Q: What is the target, and where is its site?

A: It is HypC, a hydrogenase maturation factor from Pseudomonadota. An antibody Fv is modelled against its strands, adjoining loops and a stretch near the C-terminus. All structures and outcomes here are computed, with no experimental support.

Q: The target sequence is: MCLAIPARVVSVDSDEMAIVALEGIRKPVSTALLEEVAVGDYVLVHVGYALHKLSEEEAERTLQLMAEAGVLAEELEEMAGEPVVGTDA

The starting Fv is: VH: QVQLVQSGAEVKKPGASVKVSCKGSGYTFTLHLLHWVRQAPGQRLEWIGEIYPYNGEAYYNQKFKGRVTLTVDISASTAYMELSSLRSEDTAVYYCARLVQLDKKDLAFDVWGQGTLVTVSS VL: DVVMTQSPLSLPVTPGEPASISCRSSQSVLQNNGFTSTNWYLQKPGQSPQLLIYGVSNRFSGVPDRFSGSGSGTDFTLKISRVEAEDVGVYYCMQVTSTSVTFGQGTKVEIK

Modelled complex:
């Protein structure tokens, strides 16, 4: 199961589509749920959609909390589309 | 019309550096990722890396990390690829290409530069 | 990293006849949680590559309907229903993942 993860918009297509990136991982997303999106915005991403915008501060805090909880590496691998290694045990 | 126009052919000696430019026009330069790809004579296309023009962050194929530097000049809508410590096997045509998302999910290179031949010989 | 393997590497054809090119990736779409974009490009003699097919089977704008793509998992195919003289060149399959861009070796299509 993927958590929603903050990412930065790095490319915007004309049809409410964007490419987001975090830590050298890029992912195409739909921005259809957002009224406006611009390159440089931070968005919360889940299941191929940008759910809503975040401030830079909110995004950094969320990523920090994910790192402190020990889940950031797993979520980065899920964003990259690679299999999650191992089990929750 | 979207275009990527690259600098002209270069001839270099081993150990030198080369800097290839790629100027975008017909679109907003900062709104799209730009990639670099090369093709040695008779060889496959080989990905070098990508750059996010709006902030200048770049990511590299590990094969080239340490020898390649990607940069942008936003005010000139121009990207640059610099390859250092050139060897004869770096002789290739170097391309820039724009990555786009199609149909809300698929990534593809829709526009390519015309290519820049870099020849490394003594 | 993904490795893309094409066959054949050389494909002499007679104009008006069909052609078929296969491409196999070392990793399936399922291993990448469905995030893999598979493309076909044509590089005509003396030209830059041009996009033909994206997302396995979708023709890019302006690409003739004699070109079709198919496949799933690790196996992908480009077909040309009737080869024309302007179709000569090198065909590449390619995959974009969240972390990589990988091309096949190329298939040179030429007129016999």
């Amino acid at each position: 199961m993927c958590l929603a993860i903050p990412a930065r918009v790095v490319s915007v297509d004309s049809d409410e589509m964007a490419i987001v990136a975090l830590e050298g991982i890029r992912k195409p997303v739909s921005t259809a749920l957002l009224e406006e999106v611009a390159v440089g915005d931070y968005v919360l991403v889940h299941v191929g959609y940008a759910l809503h915008k975040l401030s830079e501060e909110e995004a950094e805090r969320t990523l920090q909390l994910m790192a402190e909880a020990g889940v950031l590496a797993e979520e980065l691998e899920e964003m990259a589309g690679e299999p999650v290694v191992g089990t929750d045990a | 019309q979207v275009q990527l126009v690259q600098s002209g052919a270069e001839v270099k000696k081993p150990g030198a550096s080369v800097k290839v430019s790629c100027k975008g026009s017909g679109y907003t330069f900062t709104l799209h990722l730009l990639h670099w790809v090369r093709q040695a004579p008779g060889q496959r296309l080989e990905w070098i890396g990508e750059i996010y023009p709006y902030n200048g962050e770049a990511y590299y194929n590990q094969k080239f990390k340490g020898r390649v530097t990607l940069t942008v000049d936003i005010s000139a809508s121009t990207a640059y690829m610099e390859l250092s410590s050139l060897r004869s096997e770096d002789t290739a045509v170097y391309y820039c290409a724009r990555l786009v998302q199609l149909d809300k999910k698929d990534l593809a290179f829709d526009v390519w530069g015309q290519g820049t031949l870099v020849t490394v010989s003594s | 990293d993904v490795v893309m393997t094409q066959s054949p590497l050389s494909l002499p054809v007679t104009p008006g006849e069909p052609a078929s090119i296969s491409c196999r990736s070392s990793q399936s779409v399922l291993q990448n949680n469905g995030f893999t974009s598979t493309n076909w490009y044509l590089q005509k003699p003396g030209q830059s590559p041009q996009l033909l097919i994206y997302g396995v089977s979708n023709r890019f704008s302006g690409v003739p309907d004699r070109f079709s793509g198919s496949g799933s998992g690790t196996d992908f195919t480009l077909k040309i229903s009737r080869v024309e003289a302007e179709d000569v060149g090198v065909y590449y399959c390619m995959q974009v993942t969240s972390t990589s861009v990988t091309f096949g070796q190329g298939t040179k299509v030429e007129i016999k």

How are residues named?

A: HC and LC mark the antibody's heavy and light chains, each numbered sequentially. Unmarked residues are the target's. Every trial modifies, and is compared with, the best design so far.

Q: What does HC p.Thr30Ser/HC p.Tyr59Asn do?

A: HC Thr30 grazes Val10 and Val39, while HC Tyr59 rests on Gly24. The predicted loss is large, with no reliable pose. Removing a ring that covers glycine may matter, but neither mutation is tested alone.

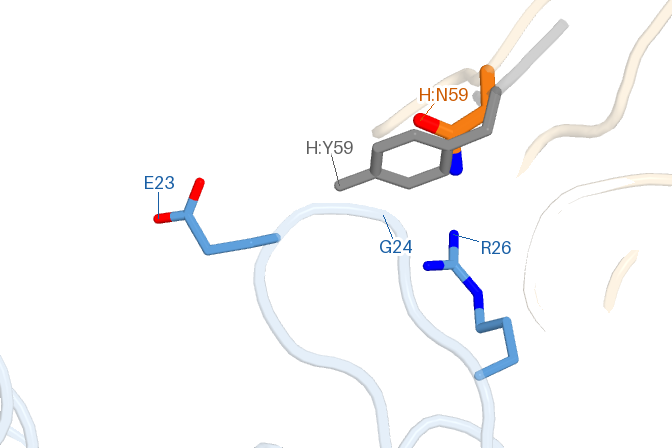
HC p.Tyr59Asn, old side chain gray and new orange, with target Glu23, Gly24 and Arg26 in blue. These views use one predicted model apiece and draw its polar contacts as dashes; the text counts only contacts that most of the models share.

Q: And HC p.Lys104Leu, in CDR-H3?

A: The lysine lies against Met17. Predicted binding is much weaker, and the pose is uncertain. This position may need lysine's reach or charge.

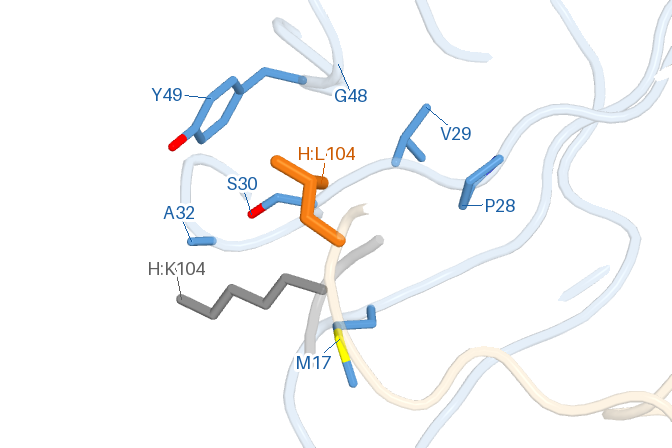
HC p.Lys104Leu overlaid on the earlier pose, near target Met17, Ser30 and Tyr49.

Q: What about HC p.Tyr54Gln/HC p.Val100Arg/LC p.Asn33Leu?

A: HC Tyr54 hydrogen-bonds to Arg8 and contacts Val39 and Gly40. HC Val100 skims Asp13, and LC Asn33 pairs backbones with Gly81. The combination is predicted to be severely damaging. Without a dependable pose, the cause stays open.

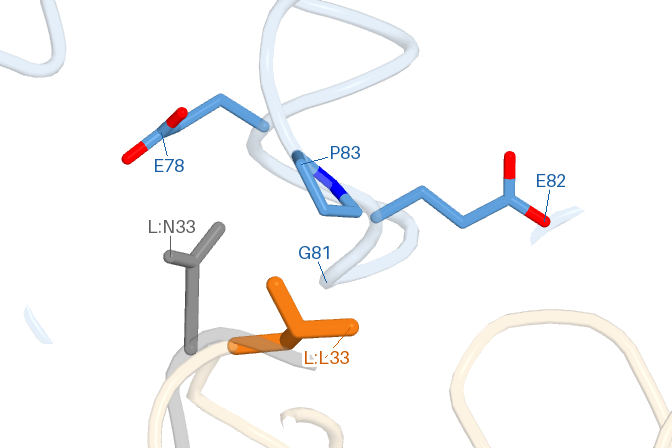
LC p.Asn33Leu overlaid on the earlier pose, near target Glu78, Gly81 and Glu82.

Q: How does HC p.His32Asn/HC p.Leu33Ile/LC p.Asn32Ser fare?

A: HC His32 brushes Ser11 through Asp13, HC Leu33 sits on Val10 and Ile19, and LC Asn32 has no stable partner. There is a large predicted gain, and all three are kept.

HC Asn32 hydrogen-bonds to Asp13, HC Ile33 retains both hydrophobic partners, and LC Ser32 grazes Gly81 and Glu82. HC Lys104 leaves Met17 for Ser30 and Tyr49. The new bond or isoleucine's branched shape could help, though their contributions cannot be separated.

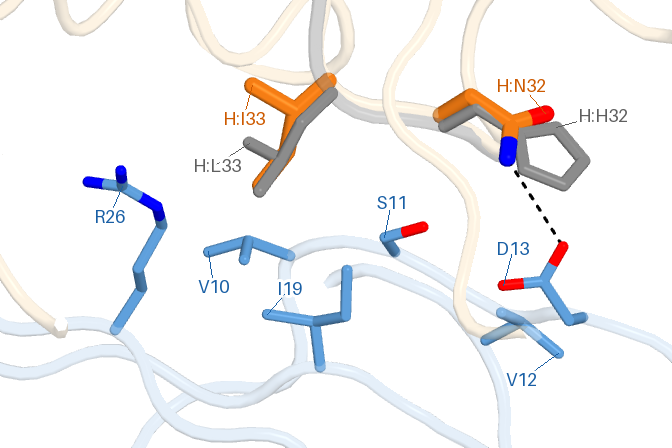
HC p.His32Asn/HC p.Leu33Ile with target Val10, Asp13 and Ile19.

Q: And HC p.Tyr54Thr/HC p.Gln101Val/LC p.Asn33Glu?

A: HC Tyr54 covers Arg8, Val10, Val39 and Gly40. HC Gln101 contacts Met17 and Pro28 and hydrogen-bonds with Asp13, Ala18 and Val29. LC Asn33 skims Lys27, Glu78 and Gly81. The predicted effect is strongly negative.

HC Thr54 keeps only Val39, HC Val101 meets Met17 and Ile19, and LC Glu33 forms a salt bridge with Lys27. Lost packing and hydrogen bonds may outweigh the added charge pairing.

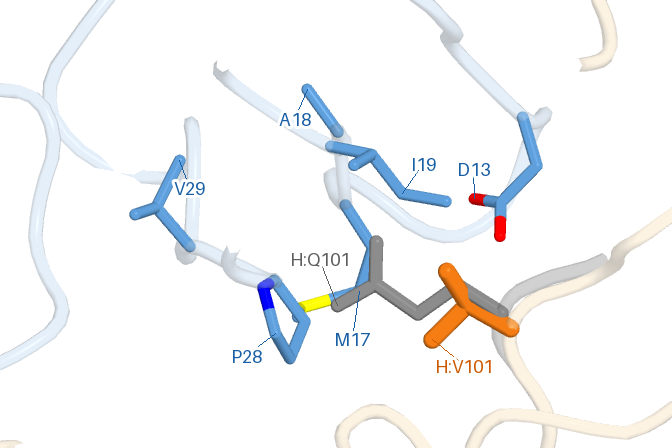
HC p.Gln101Val with target Asp13, Met17 and Ile19.

Q: What follows from HC p.Leu99Gln/LC p.Gln31Thr?

A: HC Leu99 lightly touches Ile19 and Arg26, as LC Gln31 does Gly81. Predicted binding is far weaker. HC Gln99 keeps those light contacts, but LC Thr31 has none, and HC Asn32 and HC Gln101 lose their bonds to Asp13. The harm may be indirect, through loop shape.

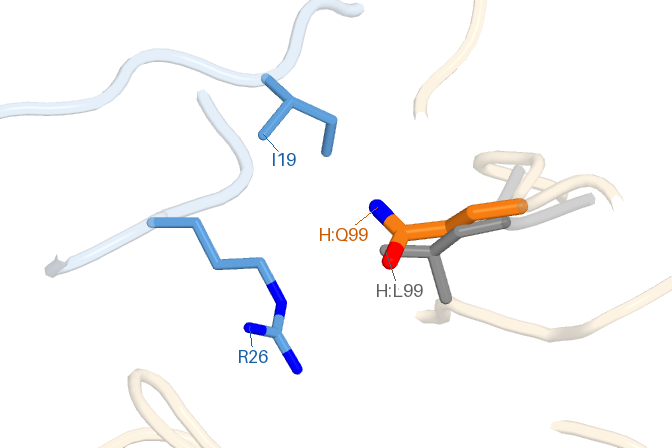
HC p.Leu99Gln with target Ile19 and Arg26.

Q: What about HC p.Val100Ser/LC p.Ser98Met?

A: HC Val100 skims Asp13, while LC Ser98 hydrogen-bonds with Arg26 and rests on Ala80. The pair is predicted to be tolerated, with little change, and is not kept. HC Ser100 still skims Asp13. LC Met98 retains the backbone pairing with Arg26 and adds Ile25 and Met79, perhaps offsetting serine's lost bonds.

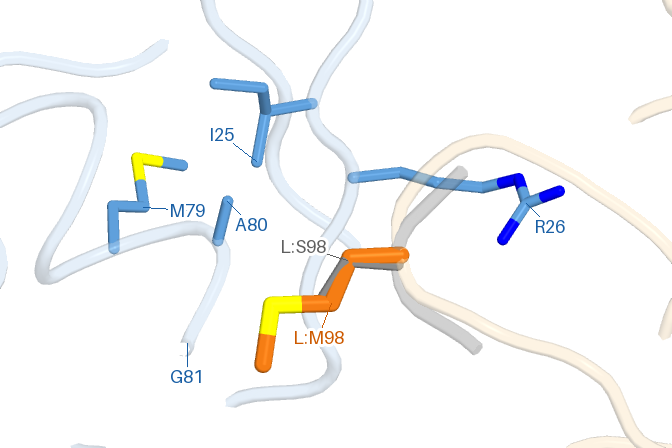
LC p.Ser98Met with target Ile25, Arg26 and Met79.

Q: And HC p.Ile33Pro/HC p.Leu99Phe?

A: HC Ile33 sits on Val10 and Ile19, and HC Leu99 brushes Ile19 and Arg26. The result is a large predicted loss, without a trustworthy pose. Proline may distort the backbone, or phenylalanine may crowd the site.

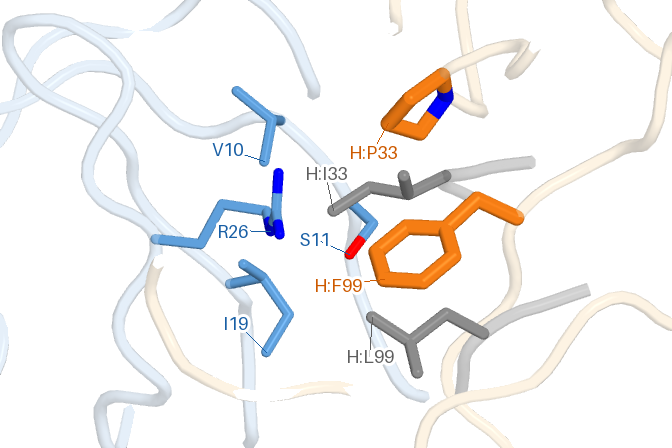
HC p.Ile33Pro/HC p.Leu99Phe with target Val10, Ile19 and Arg26.

Q: What does HC p.Gln101Ile do?

A: The glutamine lies on Met17 and Pro28, bonding with Asp13 and the backbones of Ala18 and Val29. Replacing it is predicted to be advantageous, and isoleucine is kept. It packs against Met17, Ala18 and Ile19, suggesting that this nonpolar patch rewards hydrophobic fit. HC Lys104 also returns to Met17, and LC Thr99 bonds to Glu82.

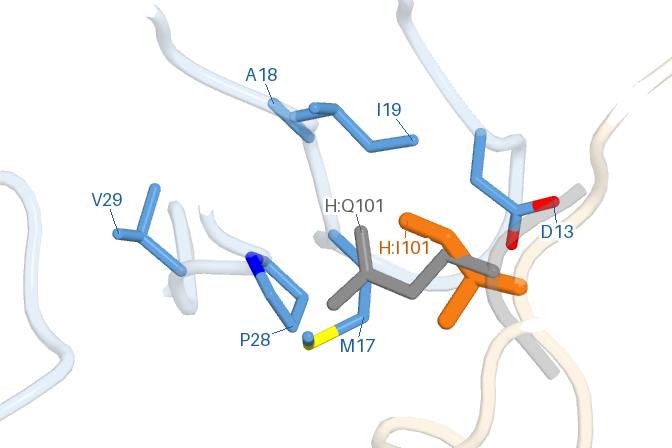
HC p.Gln101Ile with target Met17, Ala18 and Ile19.

Q: And HC p.Ile101Val/LC p.Gly34Met/LC p.Thr97Ile?

A: HC Ile101 covers that patch, LC Gly34 grazes Glu78, Ala80 and Gly81, and the LC Thr97 backbone bonds to Arg26. The predicted effect is sharply negative, with no clear pose. Valine may be too short, but either light-chain mutation could be responsible.

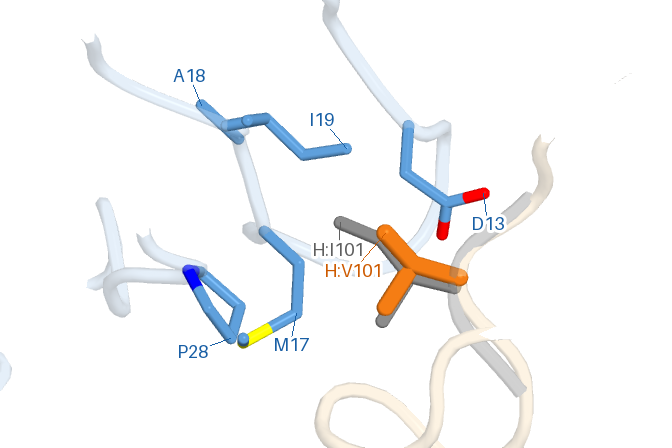
HC p.Ile101Val overlaid on the earlier pose, near target Met17, Ala18 and Ile19.

Q: How about HC p.Ile101Leu/LC p.Phe35Met?

A: HC Ile101 spans Met17 to Ile19, and LC Phe35 rests on Pro28. Predicted binding is much weaker. HC Leu101 trades Ala18 and Ile19 for Pro28, while LC Met35 moves to Lys27. Both remain hydrophobic, so shape probably matters too.

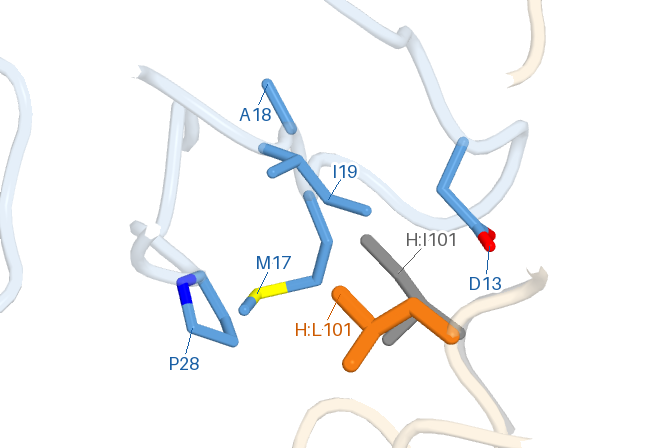
HC p.Ile101Leu with target Met17, Ile19 and Pro28.

Q: And HC p.Tyr52Ile/HC p.Leu107Phe?

A: HC Tyr52 covers Val10 and Ala21, and HC Leu107 contacts Ile19 and Pro28. The pair is predicted to be highly damaging, leaving the pose unresolved. Losing one ring may leave a gap, and adding another may cause crowding.

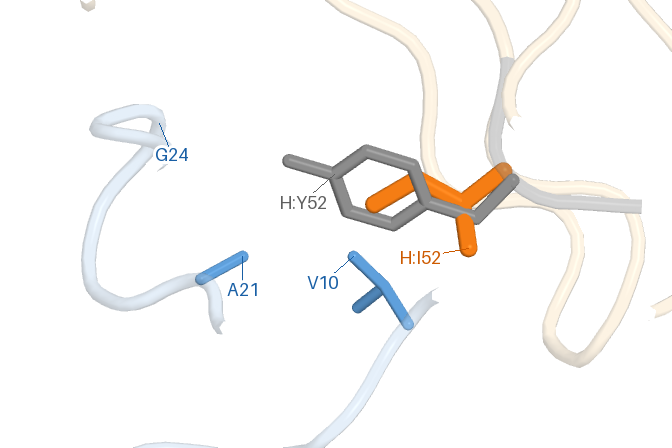
HC p.Tyr52Ile with target Val10, Ala21 and Gly24.

Q: What comes of HC p.Asn32His/HC p.Tyr54Asp/LC p.Gln31Asp?

A: HC Asn32 now only brushes Ser11, HC Tyr54 bonds to Arg8 amid its packing contacts, and LC Gln31 grazes Gly81. Predicted binding is about the same, so the best design so far stands.

HC Asp54 forms a salt bridge with Arg8 and retains Val39, possibly compensating for the ring. The other two make only light contacts, while LC Ser28 and LC Leu30 pick up Val84.

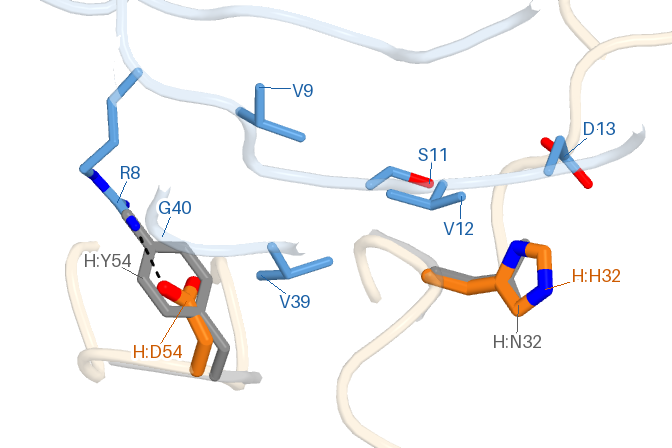
HC p.Asn32His/HC p.Tyr54Asp with target Arg8, Ser11 and Val39.

Q: And HC p.Glu50Gln?

A: The glutamate packs against Arg26 in a salt bridge. The predicted loss is large, and no reliable pose emerges. Glutamine is similar in size but neutral, which points to the charge as the important feature.

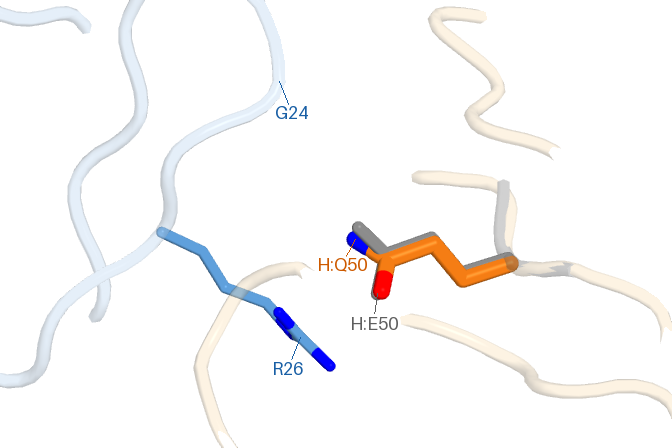
HC p.Glu50Gln overlaid on the earlier pose, near target Gly24 and Arg26.

Q: What about HC p.Leu31Asn/LC p.Gly34Arg?

A: The HC Leu31 backbone bonds with Ser11 and Val12, and LC Gly34 skims Glu78, Ala80 and Gly81. Predicted binding is stronger, and both are kept.

HC Asn31 preserves those bonds and packs against Val12, while LC Arg34 lies on Gly81. The pose shifts, bringing HC Ile101 onto Pro28 but costing light-chain hydrogen bonds to Arg26 and Glu82. Added packing may explain the result, though neither mutation is isolated.

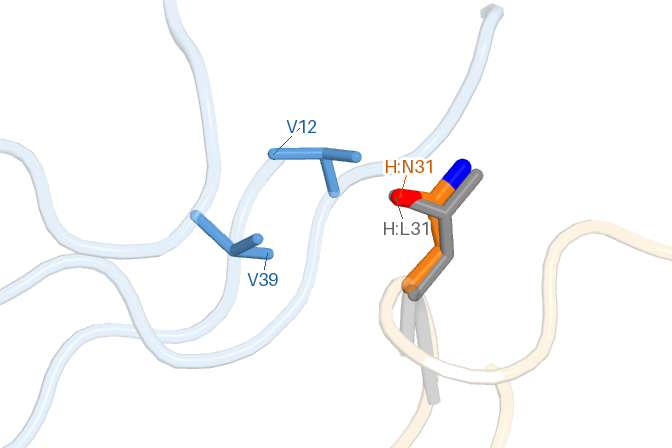
HC p.Leu31Asn with target Val12 and Val39.

Q: And HC p.His35Gln/HC p.Glu50Trp/LC p.Thr38Tyr?

A: HC His35 brushes Arg26, HC Glu50 pairs with its charge, and LC Thr38 has no lasting target contact. The predicted effect is strongly negative, with no dependable pose. Losing the salt bridge is again a plausible cause, perhaps compounded by bulk.

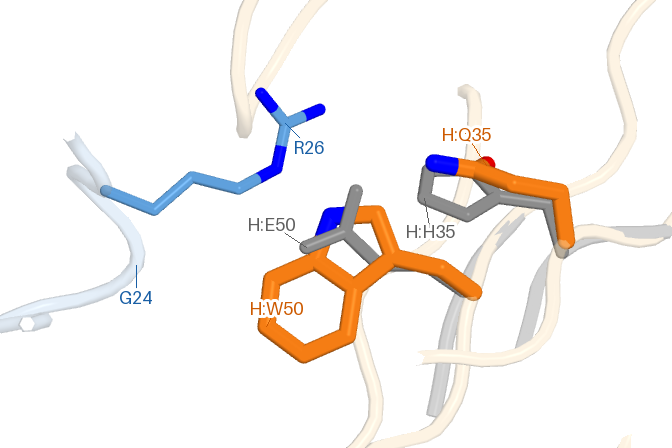
HC p.His35Gln/HC p.Glu50Trp overlaid on the earlier pose, near target Gly24 and Arg26.

Q: Which design is best overall?

A: The one carrying HC p.Leu31Asn/HC p.His32Asn/HC p.Leu33Ile/HC p.Gln101Ile/LC p.Asn32Ser/LC p.Gly34Arg. Its interface is confidently modelled, with a large predicted gain over the start.

Its sequence is: VH: QVQLVQSGAEVKKPGASVKVSCKGSGYTFTNNILHWVRQAPGQRLEWIGEIYPYNGEAYYNQKFKGRVTLTVDISASTAYMELSSLRSEDTAVYYCARLVILDKKDLAFDVWGQGTLVTVSS VL: DVVMTQSPLSLPVTPGEPASISCRSSQSVLQSNRFTSTNWYLQKPGQSPQLLIYGVSNRFSGVPDRFSGSGSGTDFTLKISRVEAEDVGVYYCMQVTSTSVTFGQGTKVEIK

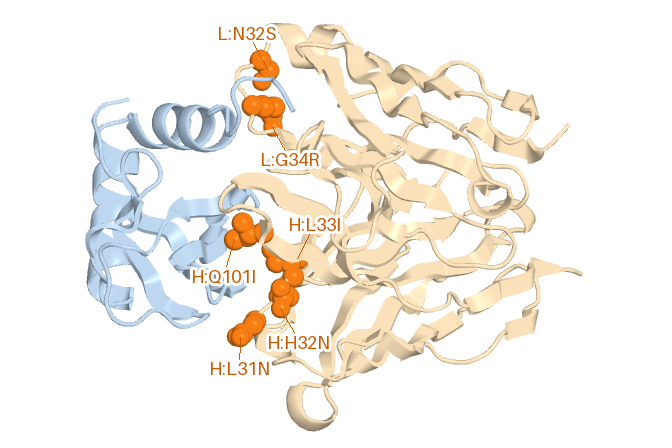
The final complex, target pale blue and binder pale orange, with side chains that differ from the start as orange spheres.

Q: What does this target want from a binder?

A: The predictions favor a negative charge at HC 50 facing Arg26, and well-fitted nonpolar side chains over Val10, Met17, Ile19 and Pro28, notably isoleucine at HC 101. HC Ile33, HC Tyr52, HC Leu107 and LC Phe35 complete that packing, with HC Tyr59 over Gly24, though their evidence comes from combined mutations. Backbone hydrogen bonds from HC 31, LC 97 and LC 98 hold the strands. Opposite Arg8, HC 54 suits tyrosine or possibly aspartate.

They argue against neutralizing HC Glu50 or replacing HC Lys104 with leucine and, less certainly, against altering HC Leu99 or treating hydrophobic side chains as interchangeable.